The target was an IPExxxVDY family protein from Bacteroidota, or possibly a single domain of it.

Target sequence: MKKKKFVIDFDGHQDYTIFNITSSQPDFRIAYLLNKHLGLQLQRDENMLVKKSSNSDPQQFSFFSYTRDMRTTYYLIHDLSDQEPLIKNFFLLIHGFLIELEQNELVTTINKIPEILSVNQLNLIDKQSIRKSQNKSTELLNLILTELEYHILTIAKQKNETKIQLKQTDRERNKRLRSE

The starting design was a minibinder of 68 residues: MSEKAKLSPEERKELIKKLIKLAKELEKGEKGVVPVFQRSGNLREFFAELPDSYLIEMAEFLEEIKNE

The predicted pose of the binder on its target:
Amino acid sequence: MKKKKFVIDFDGHQDYTIFNITSSQPDFRIAYLLNKHLGLQLQRDENMLVKKSSNSDPQQFSFFSYTRDMRTTYYLIHDLSDQEPLIKNFFLLIHGFLIELEQNELVTTINKIPEILSVNQLNLIDKQSIRKSQNKSTELLNLILTELEYHILTIAKQKNETKIQLKQTDRERNKRLRSE
Amino acid sequence: MSEKAKLSPEERKELIKKLIKLAKELEKGEKGVVPVFQRSGNLREFFAELPDSYLIEMAEFLEEIKNE
């Protein structure tokens, strides 16, 4: 009955402000530009593994994060298989409290970055509505959000276990466990 | 590096050696302006999974930062 059928109420999904950014630049340069122009400190962490289909191997996605004032967390995520020289797609996800003025200032600032071709806000829509128009991008976004939630929990557990390991000898419990 | 995205195994090996050296040099300098490297873990394992074109662009970016 209860075989991995847990219900996670993702009220947190509705607490995300989500942008698609396009550029010819690689993800680490986009992170650098966002840090420079938005005053962020995005730092790279373990890649996310995303299984795009049931028959494919998990794909590596780059993962950058920064938490401001213990309240607002910025994530920059990019499919590492997307190496298109002219137009690459990046997800900028912002979890937490952002007032409309802050959102408008963020979009205005990003639009002024010469290396960035476009920035567009995305909305979460159920899978049925999306399959008829622009399904692939939004379907990928839903997969990314689901995996992001698990990835964040995994990183948090690794940091706690690292602190415990500093006091006693222990071994990794998760395939993503790494010392800092 | 003006050409494409494919490297011979030897060229890839040398590029990864170069990237590890650059990472260690930049780590001693300013930290917050170089969001390229995973904060923890094995750098060799990190680079081993990345495409050739990505590694080339990364090396070009790191050279730019180093020379500024």

The site on the target included a helix bearing F28, R29, A31 and Y32, and a loop running through Q43, R44 and D45. The binder faced it with a loop of its own and parts of its second and third helices. All structures here were computed rather than measured, so every effect on binding is a prediction. Each step made one swap in the working design, meaning the best binder up to that point.

The first step swapped F to Y at position 61, in the binder's third helix, and binding was predicted to weaken sharply. F61 had rested against the target's F28, R29 and Y32. Tyrosine reached F28 and R29 but not Y32, and the binder's P35 and V36 also lost contacts with the target helix. The added hydroxyl may have been hard to accommodate on this largely nonpolar surface.

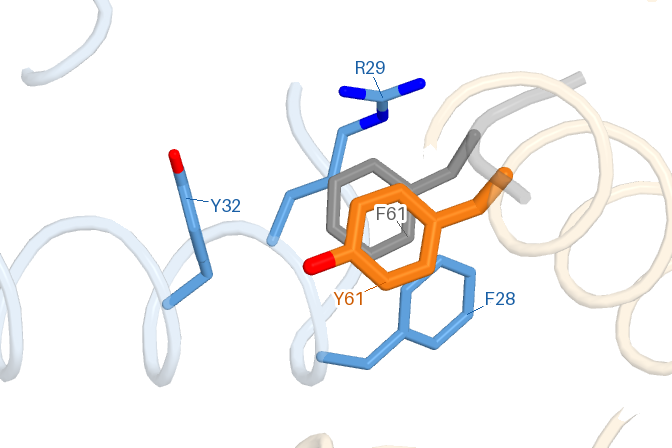
F to Y at position 61 beside target F28, R29 and Y32, with the old side chain gray, the new one orange and the target's residues blue. Here and below, any dashes link polar atoms that lie close in one sampled model; some don't hold up in repeat predictions, and the text doesn't count them.

The variant with Y to E at position 54, modelled with the target, appeared to be a far weaker binder. Y54, also in the third helix, had hydrogen bonded to the target's D27 and R44 and leaned on D27, F28 and L80. Glutamate held on to none of them, and the binder settled in a different position. A negative charge probably suited neither the acidic D27 nor the nonpolar F28.

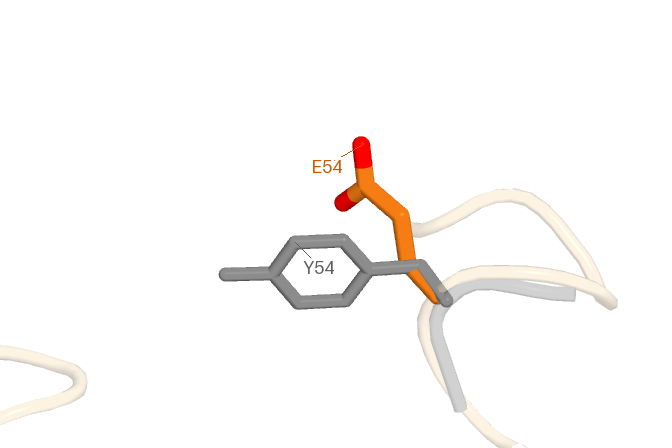
Y to E at position 54, with the old binder laid onto the new pose and no target residue near enough to draw.

Per the model, E to Q at position 57 probably left affinity unchanged. Both side chains only grazed the target's P26 and F28 from the third helix, so the charge apparently mattered little there. The working design was still the original.

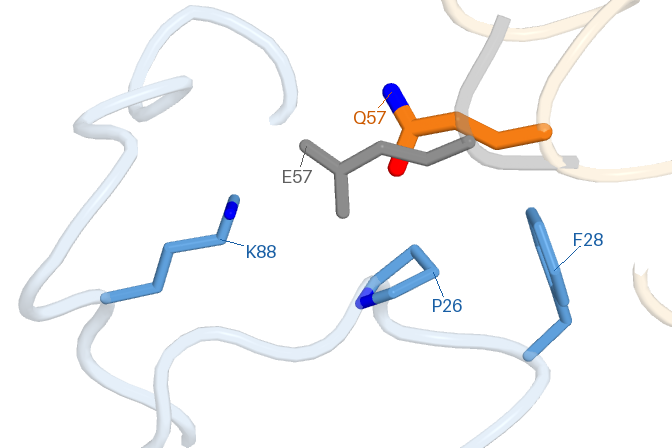
E to Q at position 57, with target P26, F28 and K88.

When M to A at position 58 was introduced, predicted binding improved. Alanine kept the contact that methionine had made from the third helix to the target's F28, and the binder repositioned. Its P35 left the target's A31 and Y32 for Q43 and a backbone hydrogen bond with R44, while its V36 reached A31. The smaller side chain plausibly allowed a better seating, and A58 entered the working design.

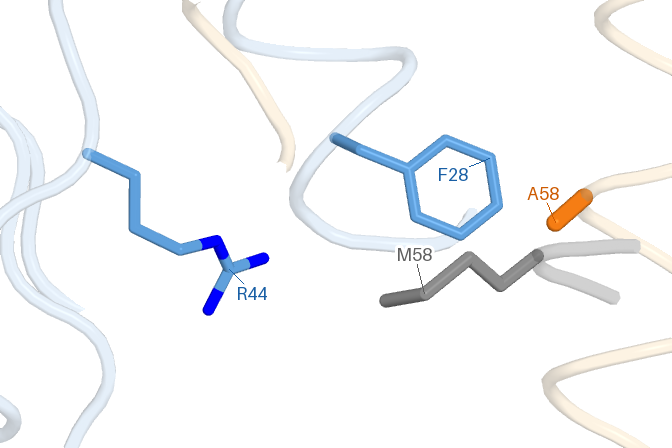
M to A at position 58, with target F28 and R44.

With F to N at position 37, in the binder's loop, the modelled complex looked weaker. F37 had lain against the target's F28, whereas asparagine merely brushed R44. The binder moved, and the contacts just gained by its P35 and V36 disappeared. A small polar group was evidently a poor substitute for a ring beside F28.

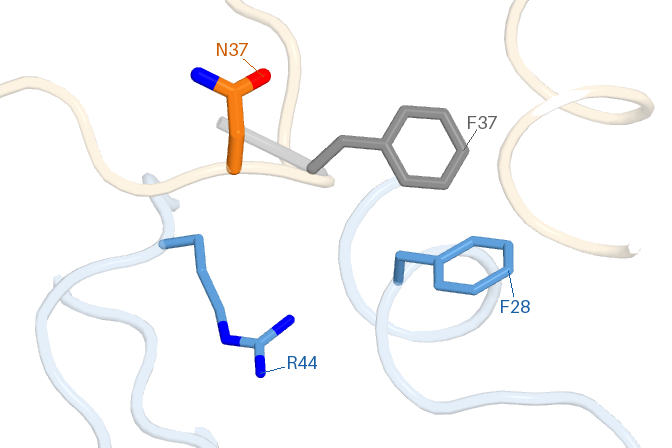
F to N at position 37, with target F28 and R44.

According to the model, I to V at position 65 probably raised affinity. Both residues, late in the third helix, touched the target's Y32, and the binder's R39 actually lost a salt bridge to the target's E46. The contacts did not explain the gain, though valine did preserve a nonpolar partner for the ring. V65 joined A58 in the working design.

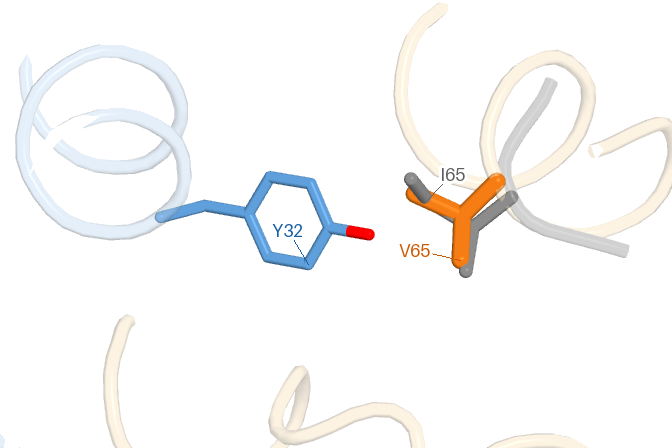
I to V at position 65, with target Y32.

Once Q to R at position 38 was introduced, binding was expected to weaken. This loop glutamine had only skimmed the target's Q43 and R44, and arginine only skimmed R44. However, the binder's V36 lost its backbone hydrogen bond to R44. Placing one positive charge near another may have unsettled the loop.

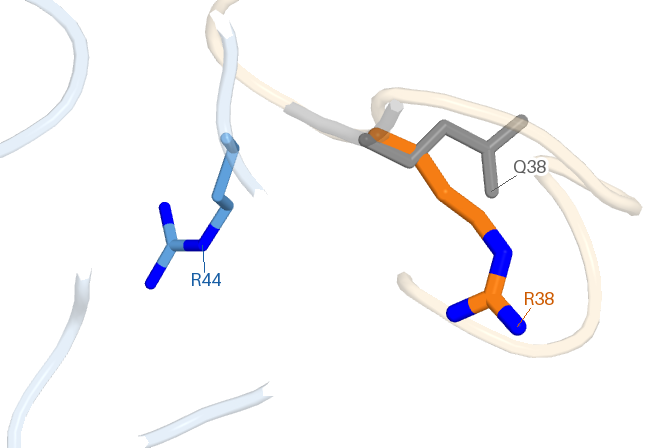
Q to R at position 38, with target R44.

The variant with R to K at position 39 seemed, as modelled, no different as a binder. Lysine gave up arginine's contacts with the target's Q43 but was also clear of the like charge on K159. It still touched D45 and kept the backbone hydrogen bond with R44, suggesting that the tip of this loop side chain mattered little. R39 stayed.

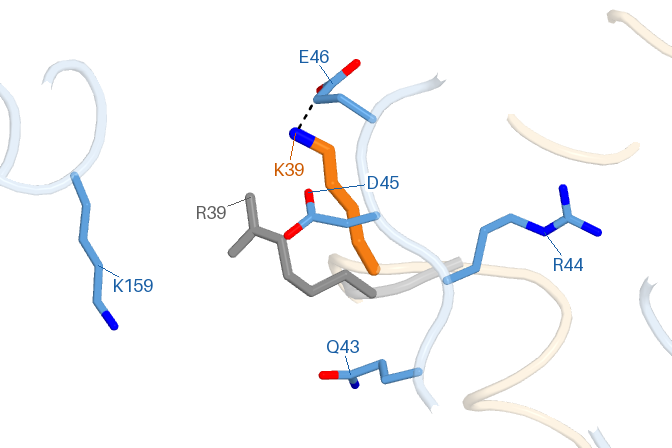
R to K at position 39, with target Q43, R44, D45, E46 and K159.

By the model's account, F to K at position 61 probably cut affinity severely. The variant could not be placed on the target with any certainty, so there were no new contacts to read. Lysine presumably failed to replace the ring that had met the target's F28, R29 and Y32, and would have brought a positive charge toward R29.

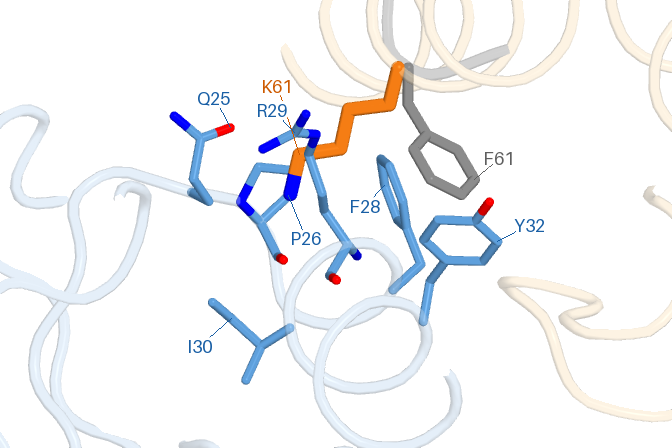
K in place of F at position 61, laid onto the earlier design's pose, with target Q25, P26, F28, R29, I30 and Y32.

When K to L at position 31 was made in the binder's loop, predicted binding fell. Lysine had been in only slight contact with the target's Y32, and leucine found no lasting partner. Farther along, the binder's V34 picked up the target's Q41, but its V36 lost A31 and Y32. The cost was probably indirect, through a change in how the loop lay.

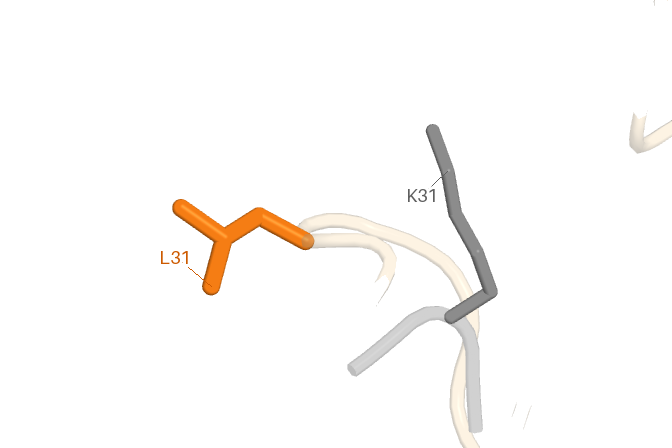
K to L at position 31, with the old binder laid onto the new pose and no target residue near enough to draw.

Modelled in the complex, the variant with F to W at position 61 was seemingly a weaker binder. Tryptophan still met the target's F28, R29 and Y32. Along the same binder helix, though, Y54 lost its hydrogen bond to the target's D27 and its contact with F28, and E57 came away from P26. The larger ring may have displaced the helix. Taken with tyrosine and lysine, this suggested a spot best fitted by phenylalanine's size and nonpolar character.

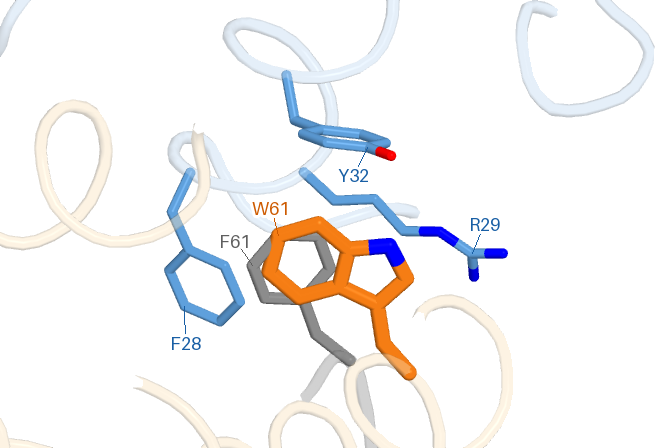
F to W at position 61, with target F28, R29 and Y32.

Per the model, F to L at position 46, in the second helix, probably lowered affinity a great deal. F46 had lain against the target's R44. Leucine made no consistent contact, and the backbone hydrogen bond from the binder's V36 to R44 was lost too. An aromatic face can interact favorably with arginine's charged group, so F46 may have held R44 in place for the loop.

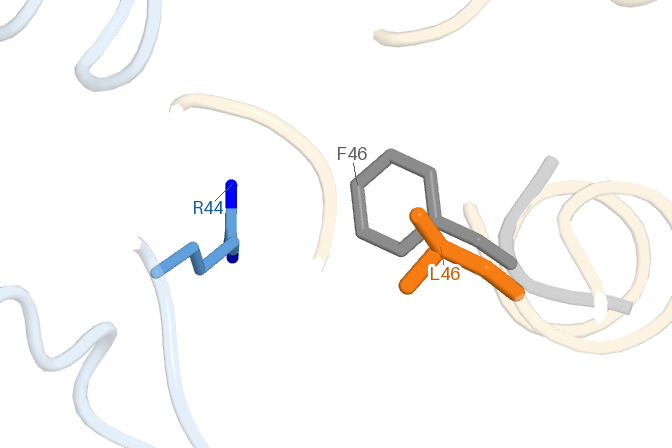
F to L at position 46, with target R44.

With Y to V at position 54 introduced, binding was predicted to improve. Valine surrendered tyrosine's hydrogen bonds to the target's D27 and R44 and touched only F28, while the binder's R39 gained a hydrogen bond to Q43. Glutamate at position 54 had lost F28 along with those bonds. The comparison suggested that nonpolar contact with F28 was what counted, and that the polar bonds were dispensable. V54 was carried forward with A58 and V65.

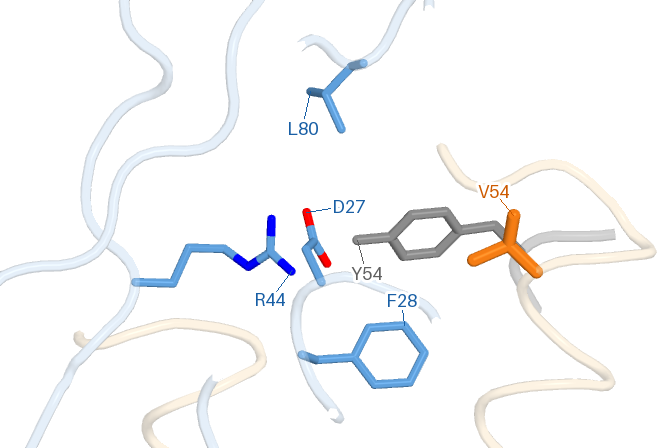
Y to V at position 54, with target D27, F28, R44 and L80.

The variant with V to I at position 36 appeared, in its modelled complex, to bind less well. Both loop residues touched the target's F28, A31 and Y32 and made the backbone hydrogen bond to R44. The binder's R39 merely leaned toward the target's D45 instead of Q43. These contacts offered no clear explanation, although the extra carbon may have crowded a snug space.

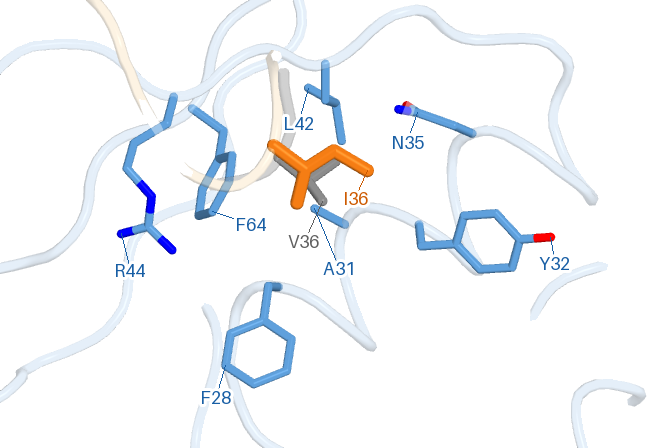
V to I at position 36, with target F28, A31, Y32, N35, L42, R44 and F64.

In the updated working design, the model indicated that R to K at position 39 again had little effect on affinity. Lysine kept the salt bridge to the target's D45, the contact with Q43 and the backbone bond with R44. It shed both the hydrogen bond to Q43 and the proximity to K159.

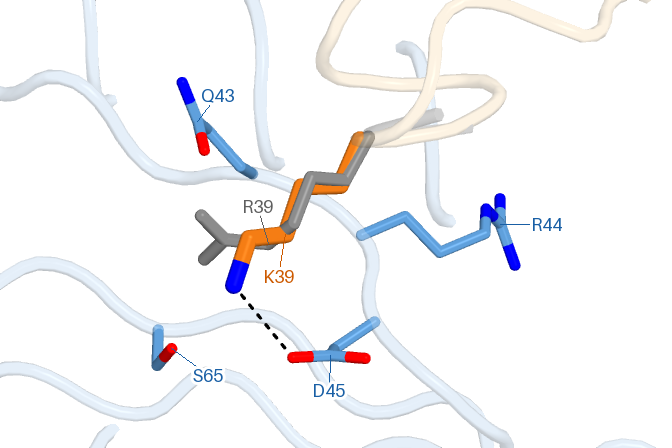
R to K at position 39, with target Q43, R44, D45 and S65.

When R to G at position 39 was introduced, predicted binding stayed about the same. Glycine had no side chain for the target's Q43 or D45, leaving only the backbone hydrogen bond with R44. That bond was common to arginine, lysine and glycine, so the main chain probably did the useful work here. R39 was retained.

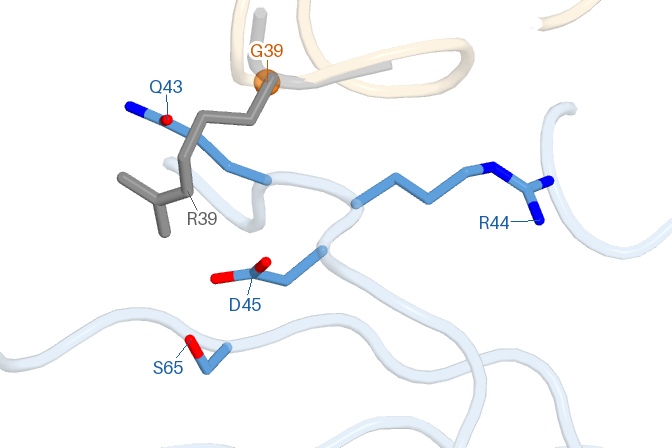
R to G at position 39, with target Q43, R44, D45 and S65.

The variant with E to P at position 57 was, as modelled, seemingly a weaker binder. Proline touched the target's P26 as glutamate had, and the binder's R39 switched to a backbone hydrogen bond with Q43. Since glutamine had been tolerated, the lost charge was an unlikely cause. More plausibly, proline strained the third helix, because it lacks the amide hydrogen that helical hydrogen bonding needs.

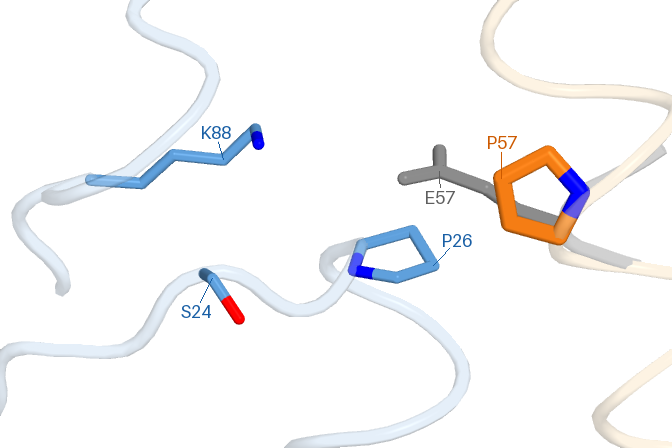
E to P at position 57, with target S24, P26 and K88.

Per the model, A to K at position 58 probably reduced affinity drastically. Alanine had sat against the target's F28, and with lysine no reliable bound arrangement emerged. A long, charged side chain presumably fitted badly where even methionine had done less well than alanine.

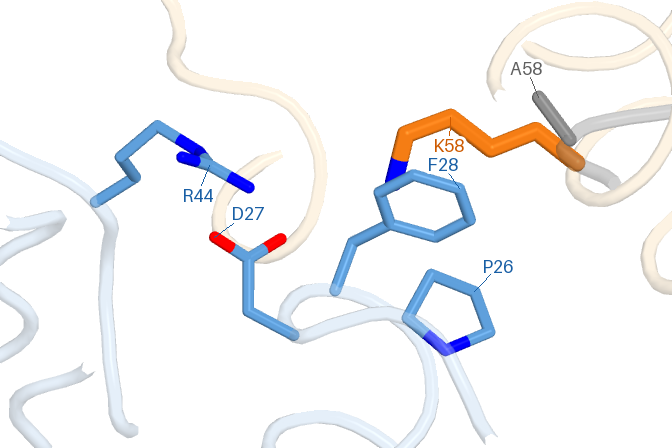
K in place of A at position 58, laid onto the earlier design's pose, with target P26, D27, F28 and R44.

The best design overall combined Y to V at position 54, M to A at position 58 and I to V at position 65. It was predicted to bind far better than the start, and its interface was modelled with confidence.

Final sequence: MSEKAKLSPEERKELIKKLIKLAKELEKGEKGVVPVFQRSGNLREFFAELPDSVLIEAAEFLEEVKNE

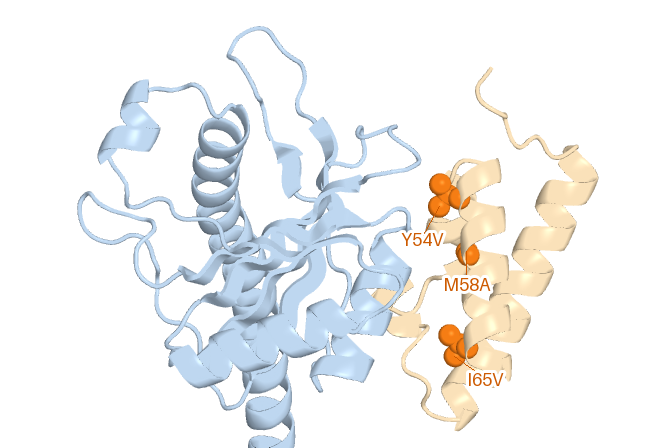
The whole final complex, with the target pale blue, the binder pale orange and the side chains that differ from the start as orange spheres.

For this target, the predictions favored a close nonpolar fit around its F28 and Y32. On the binder, that meant phenylalanine at 37 and 61, valine at 36, 54 and 65, and alanine at 58. They also favored engaging the target's R44 with an aromatic ring at binder position 46 and with backbone hydrogen bonds from positions 35, 36, 37 and 39. The side chain at 39 was freer, and 57 accepted glutamate or glutamine. Salt bridges from the binder's E64 and E68 to the target's R29 and K36 were present but untested.

The predictions argued against charge at binder positions 54, 58 and 61, extra bulk at 36, 58 and 61, and loss of the rings at 37 and 46. They likewise disfavored proline at 57, and loop swaps such as leucine at 31 or arginine at 38, which appeared to loosen the hold of the binder's V36 on the target.